Refining a nanobody against an Arm DNA-binding domain

The starting design is a nanobody modelled against an Arm DNA-binding domain-containing protein from Sphingomonadaceae, where it lies across a strand and a neighboring helix. All structures and binding effects here come from computation and may be mistaken.

Target: MVLTDTAIRNAKPADKPYKVTDSQGLYLLVNPRGSKLWRIKYRIDGVERKLSLGAYPEITLAEARAARDVKRRSKGTPDRRRRGTPFSDNMMLVC

Starting nanobody: QVQLQESGGGLVQPGGSLRLSCAASGTGSISPSVGWYRQAPGKERELVASIINNRLKLYAESVEGRFTISRDNVKNTLYLQMNSLKPEDTAMYYCRDFFSRSWGQGTQVTVSS

Predicted complex (target, then binder):
């Protein structure tokens, strides 16, 4: 299930940090003190990595999703040296 | 097509600072969505920091709080301020314009005693 703004606003702090997942690596980290931080996870060579964006609501759900989409299209793989698949990146539309 | 040239790399001790620059030239302005990547020997090129739509800044978790991305639209230049440098930050650093998909030639950053 993907997130909605209502679901995010209603996410209550708990004793420990927890994640509320959207899709395609985007999630919101809800901290015990009430902050809600956007993160994007992805993999390079089987290793999971994380990107920090900023806090909800200053960074909206739509903006967080746009950043996820930019990351997905902006892979750092050297394309000239890879066998088979020629591209390290996809065309990115700037909106 | 924009052309990119990185500069500002060098040899620095752990805990030191460097400021990287990425000057853009050619027939257009650097796009609203740009970023810095790095590549250590034997590893894939990874995103370090980016600006999306002239507003949203993303940072790799490993550099958050230590690195700051910024841009000067008048000079058509992208910057990366790198503080509290660690040996793990040693890599070739590249800037990229996400619209044109242009890469620069890279600037080497080496952090060692």
């Amino acid at each position: 299930m993907v997130l909605t703004d209502t679901a995010i606003r209603n996410a209550k702090p708990a004793d420990k940090p927890y994640k509320v997942t959207d899709s395609q690596g985007l999630y919101l980290l809800v901290n015990p003190r009430g902050s809600k931080l956007w993160r994007i996870k992805y993999r390079i060579d089987g290793v999971e990595r994380k990107l920090s964006l900023g806090a909800y609501p200053e960074i909206t759900l739509a903006e967080a999703r746009a950043a996820r989409d930019v990351k997905r299209r902006s892979k750092g793989t050297p394309d000239r040296r890879r066998r088979g698949t020629p591209f390290s990146d996809n065309m990115m539309l700037v909106c | 097509q924009v052309q990119l040239q990185e500069s500002g790399g060098g040899l620095v001790q752990p805990g030191g600072s460097l400021r990287l620059s990425c000057a853009a030239s050619g027939t257009g302005s650097i796009s609203p969505s740009v970023g810095w990547y790095r590549q250590a020997p034997g590893k894939e090129r990874e995103l370090v920091a980016s600006i999306i739509n002239n507003r949203l800044k993303l940072y790799a978790e490993s550099v958050e709080g230590r690195f700051t991305i910024s841009r000067d639209n008048v000079k058509n230049t992208l910057y990366l301020q790198m503080n509290s440098l660690k040996p793990e930050d040693t890599a070739m650093y590249y800037c990229r314009d996400f619209f044109s998909r242009s890469w620069g030639q890279g600037t080497q950053v080496t952090v060692s005693s």

Residues are numbered sequentially along each chain, without antibody conventions. The nanobody's Y59 and E61 form backbone hydrogen bonds with S52 and K50 of the target strand. Its CDR2 residues I52, L56 and L58 cover a nonpolar patch made of target L53, I59, A67 and V70, while F98 in CDR3 meets target V70 and S74. Salt bridges join nanobody E46 to target R49 and nanobody R55 to target E63. Each mutant carries changes to the nanobody and is compared with the parent, the best design up to that point.

The first mutant combines L56P, L58I, F98Y and R101G and is predicted to diminish binding sharply. No reliable binding mode emerges. In the parent, L56 and L58 both touch target A67, so reshaping them together may disturb the nonpolar patch, although any of the changes could be responsible.

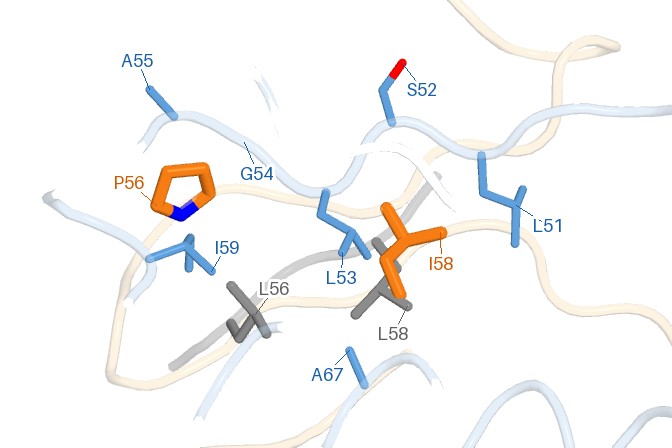
L58I and L56P near target L53, I59 and A67, with old side chains in gray, new ones in orange and target residues in blue. The close-ups each come from a single predicted structure, whose polar contacts are dashed; a bond that most other predictions lack is treated as absent in the text.

L58M alone is predicted to be strongly beneficial. Methionine keeps leucine's contacts with target L53 and A67 and also reaches target L51, while nanobody L56 gains contact with target L53. The longer, unbranched side chain probably fills the space between strand and helix more completely. This mutant becomes the parent.

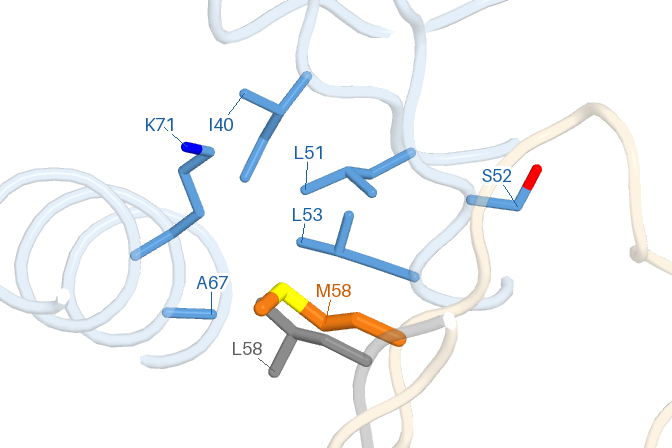
L58M among target L51, L53 and A67.

For L56H, the prediction is strongly deleterious. The parent's leucine nestles among target L53, I59, E63 and A67, whereas the mutant cannot be placed with confidence. A flat, polar ring seems a poor substitute for an aliphatic side chain in this largely nonpolar site.

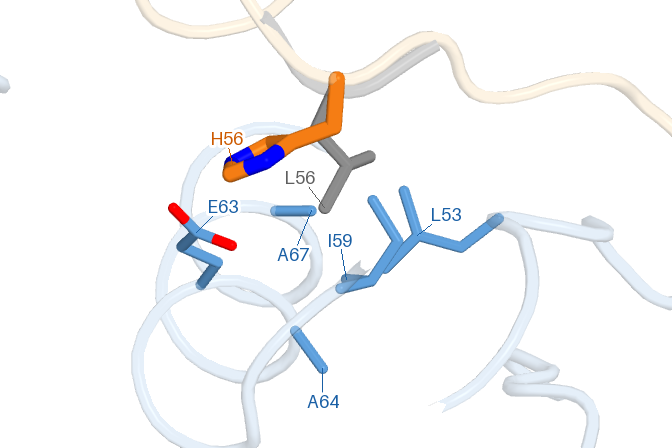
L56H beside target L53, I59, E63 and A67.

Together, L56G, Y59R, F98R and R101H are predicted to diminish binding greatly, again leaving no dependable model of the complex. Glycine removes the side chain at 56, and arginine puts a charge where F98 meets target V70. Both are plausible liabilities, but their effects cannot be separated from the rest.

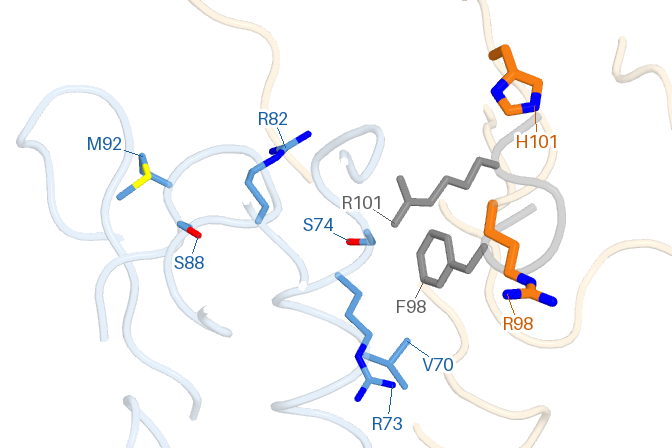
F98R and R101H with target V70, R73, S74 and R82.

Pairing M58I with F98Y is predicted to be highly deleterious. Isoleucine retains target L51 and A67 but loses L53, and tyrosine retains target V70 but loses S74. The nanobody shifts, and its R96 gives up a hydrogen bond to the target S74 backbone. Even these conservative changes appear to loosen both parts of the helix interface.

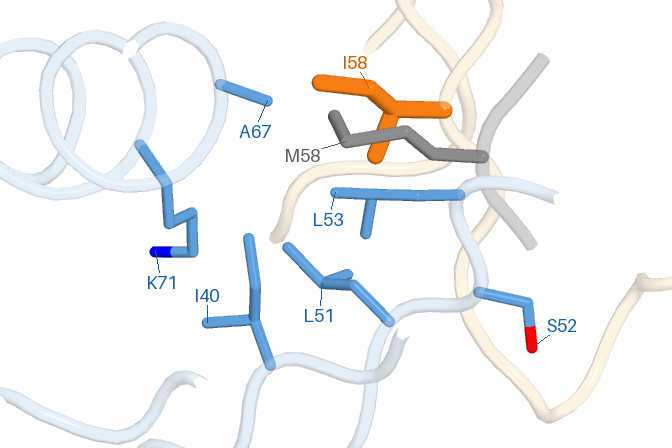
M58I near target L51, L53 and A67.

S33N with Y59L is predicted to boost binding. The serine in CDR1 has no consistent partner, whereas asparagine reaches target V70. Leucine at 59 preserves the hydrogen bond to target S52, which is made by the backbone and needs no aromatic ring. The added contact may explain the gain, though neither change is tested alone. Both pass into the new parent.

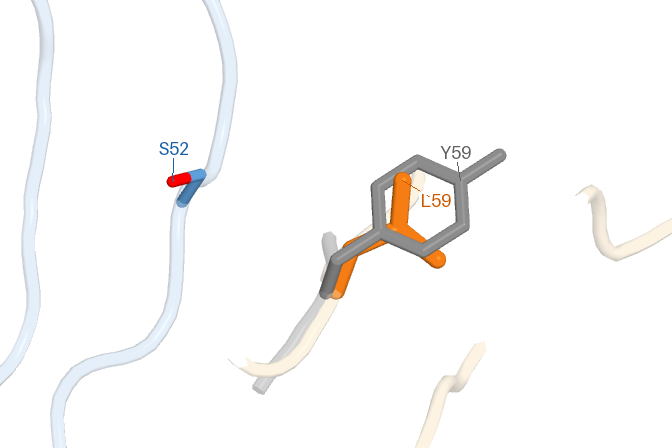
Y59L opposite target S52.

L56I is predicted to be neutral. Isoleucine stays against target E63 and A67 but loses leucine's contacts with target L53 and I59. The site apparently tolerates a different aliphatic shape of the same size, and the parent is retained.

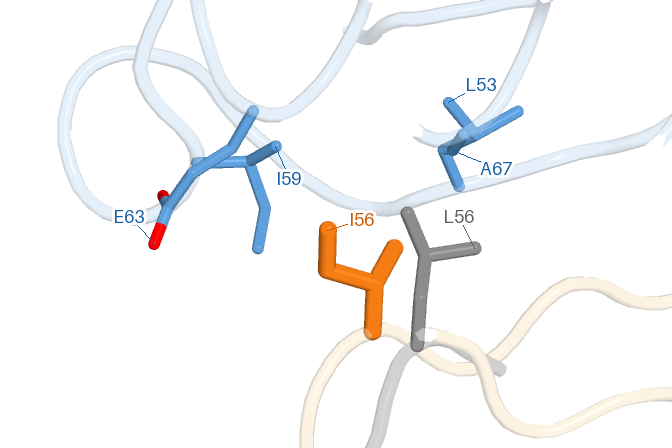
L56I with target L53, I59, E63 and A67.

The combination of R55H and F98M is also predicted to leave binding about unchanged. Histidine only grazes the target, giving up arginine's salt bridge to target E63 and hydrogen bond to the target E58 backbone. Methionine keeps phenylalanine's contacts with target V70 and S74, and as the nanobody shifts, its R101 gains a hydrogen bond to the target R73 backbone. Losses and gains may cancel, and neither change is adopted here.

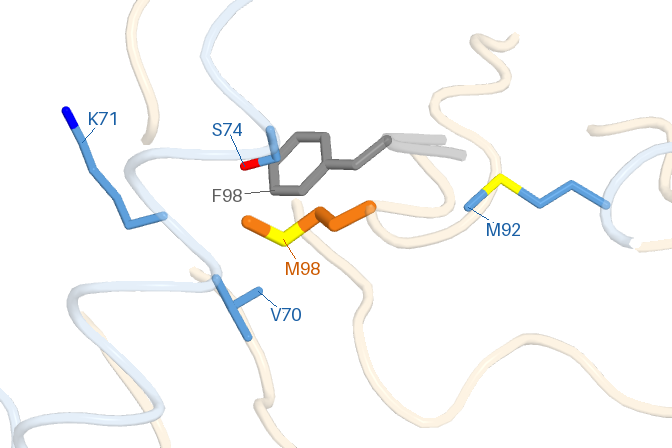
F98M next to target V70 and S74.

L59N is predicted to diminish binding. The backbone hydrogen bond to target S52 survives, so the contacts at this position do not explain the result. The nanobody does shift, perhaps because asparagine supports an extended strand less well than leucine or tyrosine.

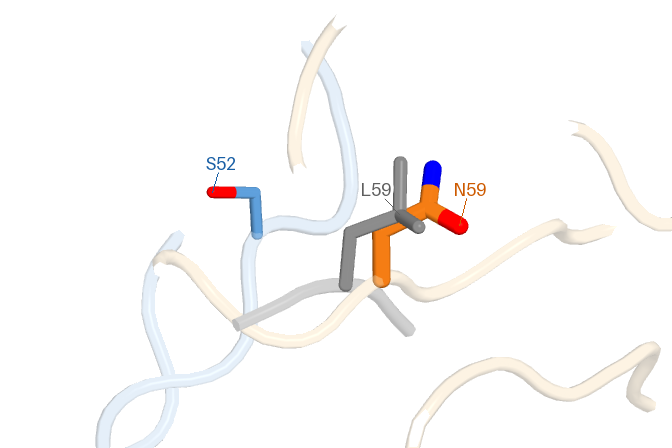
L59N across from target S52.

A mutant carrying N33R, I52F, N53D and M58K is predicted to be severely deleterious, and it has no convincing placement on the target. In the parent, M58 lies among target L51, L53, A67 and K71, where lysine would bring a charge into nonpolar surroundings and close to another lysine. The larger residues at 33 and 52 might also crowd target V70.

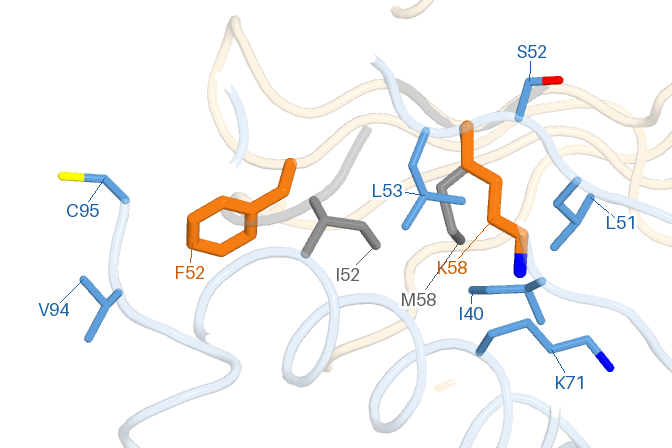
M58K and I52F near target L51, L53 and K71, with the mutant laid onto the parent's pose.

N54V plus L56E is predicted to diminish binding markedly, with the docking again uncertain. N54 has no steady contact to lose, so suspicion falls mainly on position 56. Glutamate there would replace leucine's nonpolar contacts with a negative charge beside target E63.

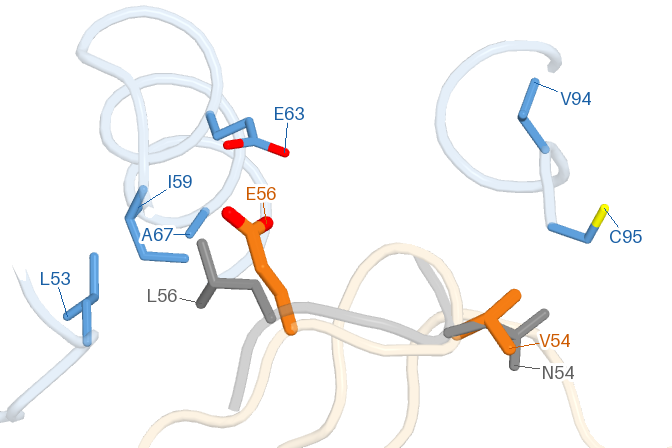
L56E and N54V near target L53, I59, E63 and A67, with the mutant laid onto the parent's pose.

The next mutant brings together N33D, N53R, L56I and F98M, and is predicted to be beneficial. Aspartate keeps the contact with target V70, and arginine reaches target A66 from a position that had no regular partner. I56 touches target I59 and E63, though no longer L53 or A67. M98 holds target V70 and S74 and adds a hydrogen bond from its backbone to S74. Nearby, nanobody R96 settles against target S74, and R101 bonds to the target R73 backbone.

Since L56I alone is predicted to be neutral, the gain probably involves the other changes, but it cannot be assigned to any one. All four are carried forward in the new parent.

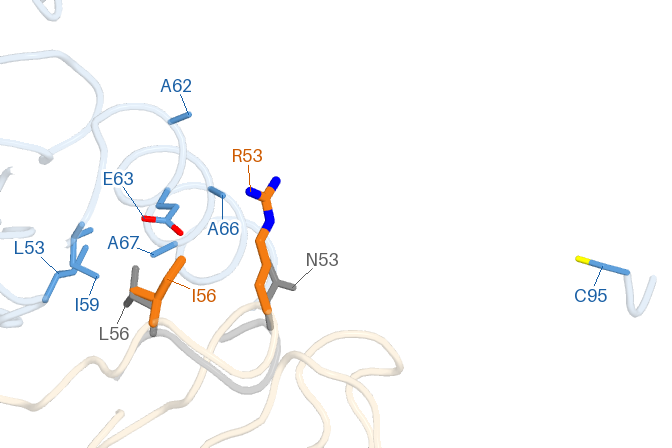
L56I and N53R with target I59, E63 and A66.

I52W, R55K, M58T and R96Q together are predicted to be very deleterious. The complex can no longer be modelled reliably. Tryptophan may be too bulky for the place I52 occupies against target A67 and V70, and threonine too short to replace M58. The arginine hydrogen bonds to the backbone of target E58 and S74 are also at risk.

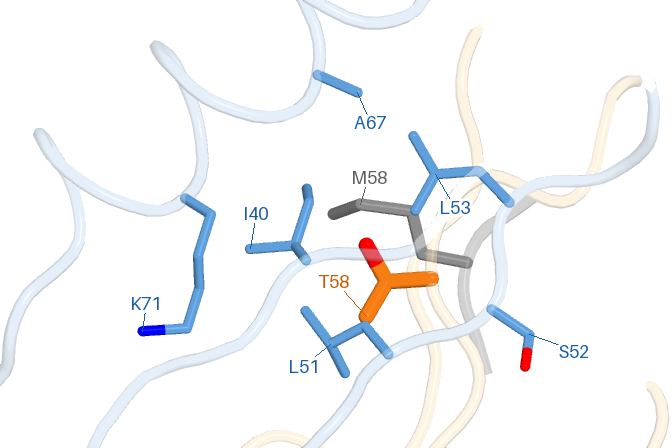
M58T near target L51, L53, A67 and K71, with the mutant laid onto the parent's pose.

R96K with M98A is predicted to diminish binding. Both positions leave target S74, with lysine now meeting target N90 and alanine meeting target L93. As the nanobody shifts, its D33 loses target V70 and its R101 loses the bond to target R73. Keeping a positive charge at 96 is apparently not enough to hold CDR3 on the helix when the side chain at 98 is also cut short.

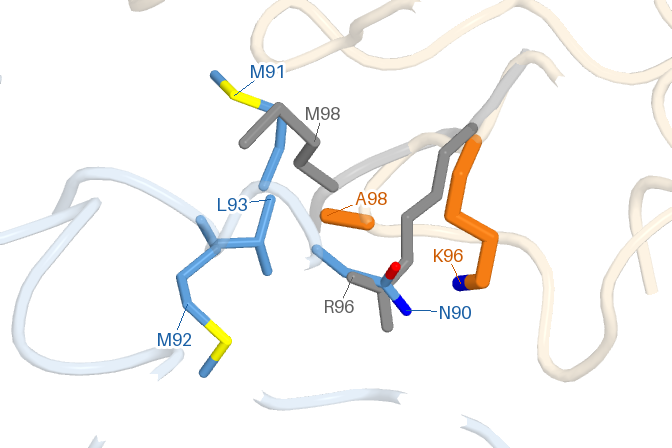
M98A and R96K near target N90 and L93, with the parent laid onto the mutant's pose.

The prediction for D33F combined with R55H is strongly deleterious. Phenylalanine still touches target V70, but the nanobody moves, separating its M98 from V70 and loosening R96 against target S74. Histidine hydrogen bonds to target E63 without the salt bridge or the bond to target E58. Because R55H appears earlier in a mutant predicted to be neutral, crowding by the ring at 33 is a reasonable suspect, although the backgrounds differ.

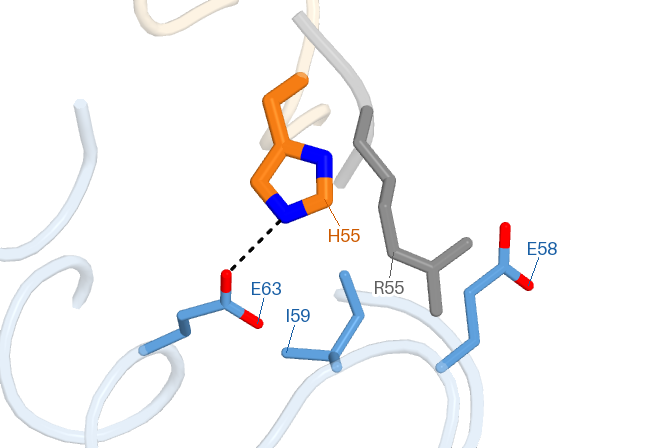
R55H beside target E58, I59 and E63.

K57P, M58I, L59Y and M98F in combination are predicted to diminish binding substantially. Position 57 remains at the fringe of the interface, and Y59 keeps the backbone bond to target S52. However, I58 loses target A67, and F98 loses target V70 and the hydrogen bond to S74. Nanobody R96 and R101 also give up contacts with the end of the helix. The shifted complex gains interactions, including a salt bridge from nanobody E64 to target R39, but these apparently do not compensate.

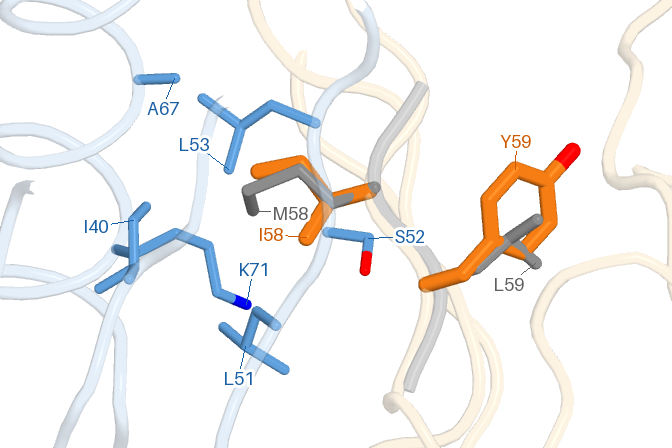
M58I and L59Y with target L51, S52, L53, A67 and K71.

D33E with I52T is predicted to be highly deleterious. Glutamate keeps target V70 and adds a salt bridge to target K71 and a hydrogen bond to target S74, while threonine still meets target A67 and V70. These local contacts do not account for the outcome. The nanobody shifts and its framework residue E44 leaves target I44 and D45, and a smaller, more polar residue at 52 may cover the helix less well.

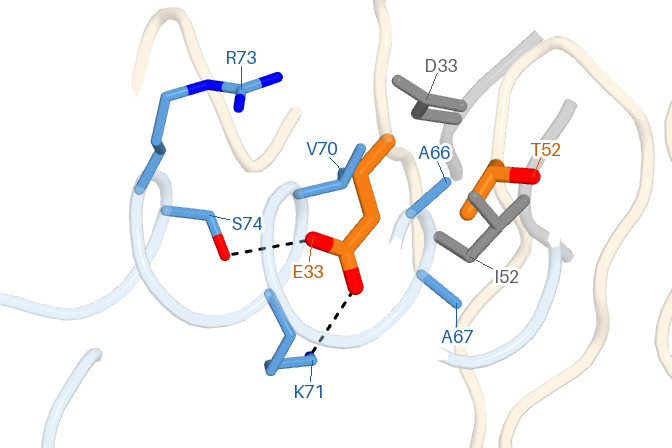
D33E and I52T along target A67, V70, K71 and S74.

M58Y is predicted to diminish binding drastically. Methionine contacts target L51, L53, A67 and K71, whereas tyrosine finds no lasting partner and the nanobody adopts a different orientation. The rigid ring is probably too wide for a space that accommodates leucine and methionine.

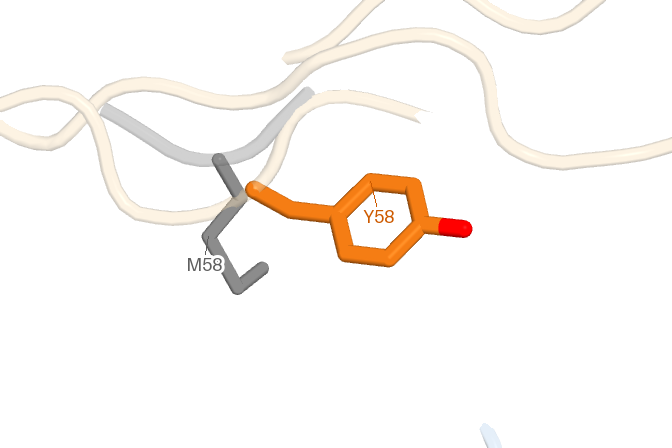
M58Y, with the parent laid onto the mutant's pose and no target residue close enough to be drawn.

The best design overall is therefore the parent established by N33D, N53R, L56I and F98M. It differs from the start by S33D, N53R, L56I, L58M, Y59L and F98M, has a confidently modelled interface, and is predicted to bind far better.

Final nanobody: QVQLQESGGGLVQPGGSLRLSCAASGTGSISPDVGWYRQAPGKERELVASIIRNRIKMLAESVEGRFTISRDNVKNTLYLQMNSLKPEDTAMYYCRDMFSRSWGQGTQVTVSS

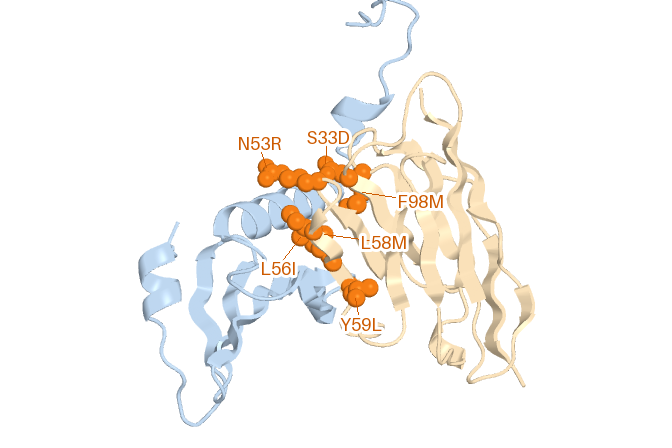
The final complex, with the target in pale blue, the nanobody in pale orange and side chains that differ from the start as orange spheres.

For this target, the predictions favor a binder that pairs its backbone with the strand at target K50 and S52 and covers the adjacent patch with aliphatic side chains. The clearest preferences are for methionine at nanobody position 58, reaching target L51, L53, A67 and K71, and for leucine or isoleucine at 56, near target I59 and E63. Leucine is preferred to asparagine at 59. With less direct evidence, the predictions support isoleucine at 52, asparagine or aspartate at 33 and methionine at 98, all against target V70, together with arginine at 53 against target A66.

Around this core, the favored design keeps salt bridges from its E46 and R55 to target R49 and E63, and uses R96 and R101 to bond to the backbone of target S74 and R73. The predictions argue against tyrosine at 58, histidine at 56 and asparagine at 59. Mutants with several changes also counsel against charge or shortened side chains at 56, 58 and 98, bulky residues at 33 and 52, and new polar contacts that come with a displaced interface.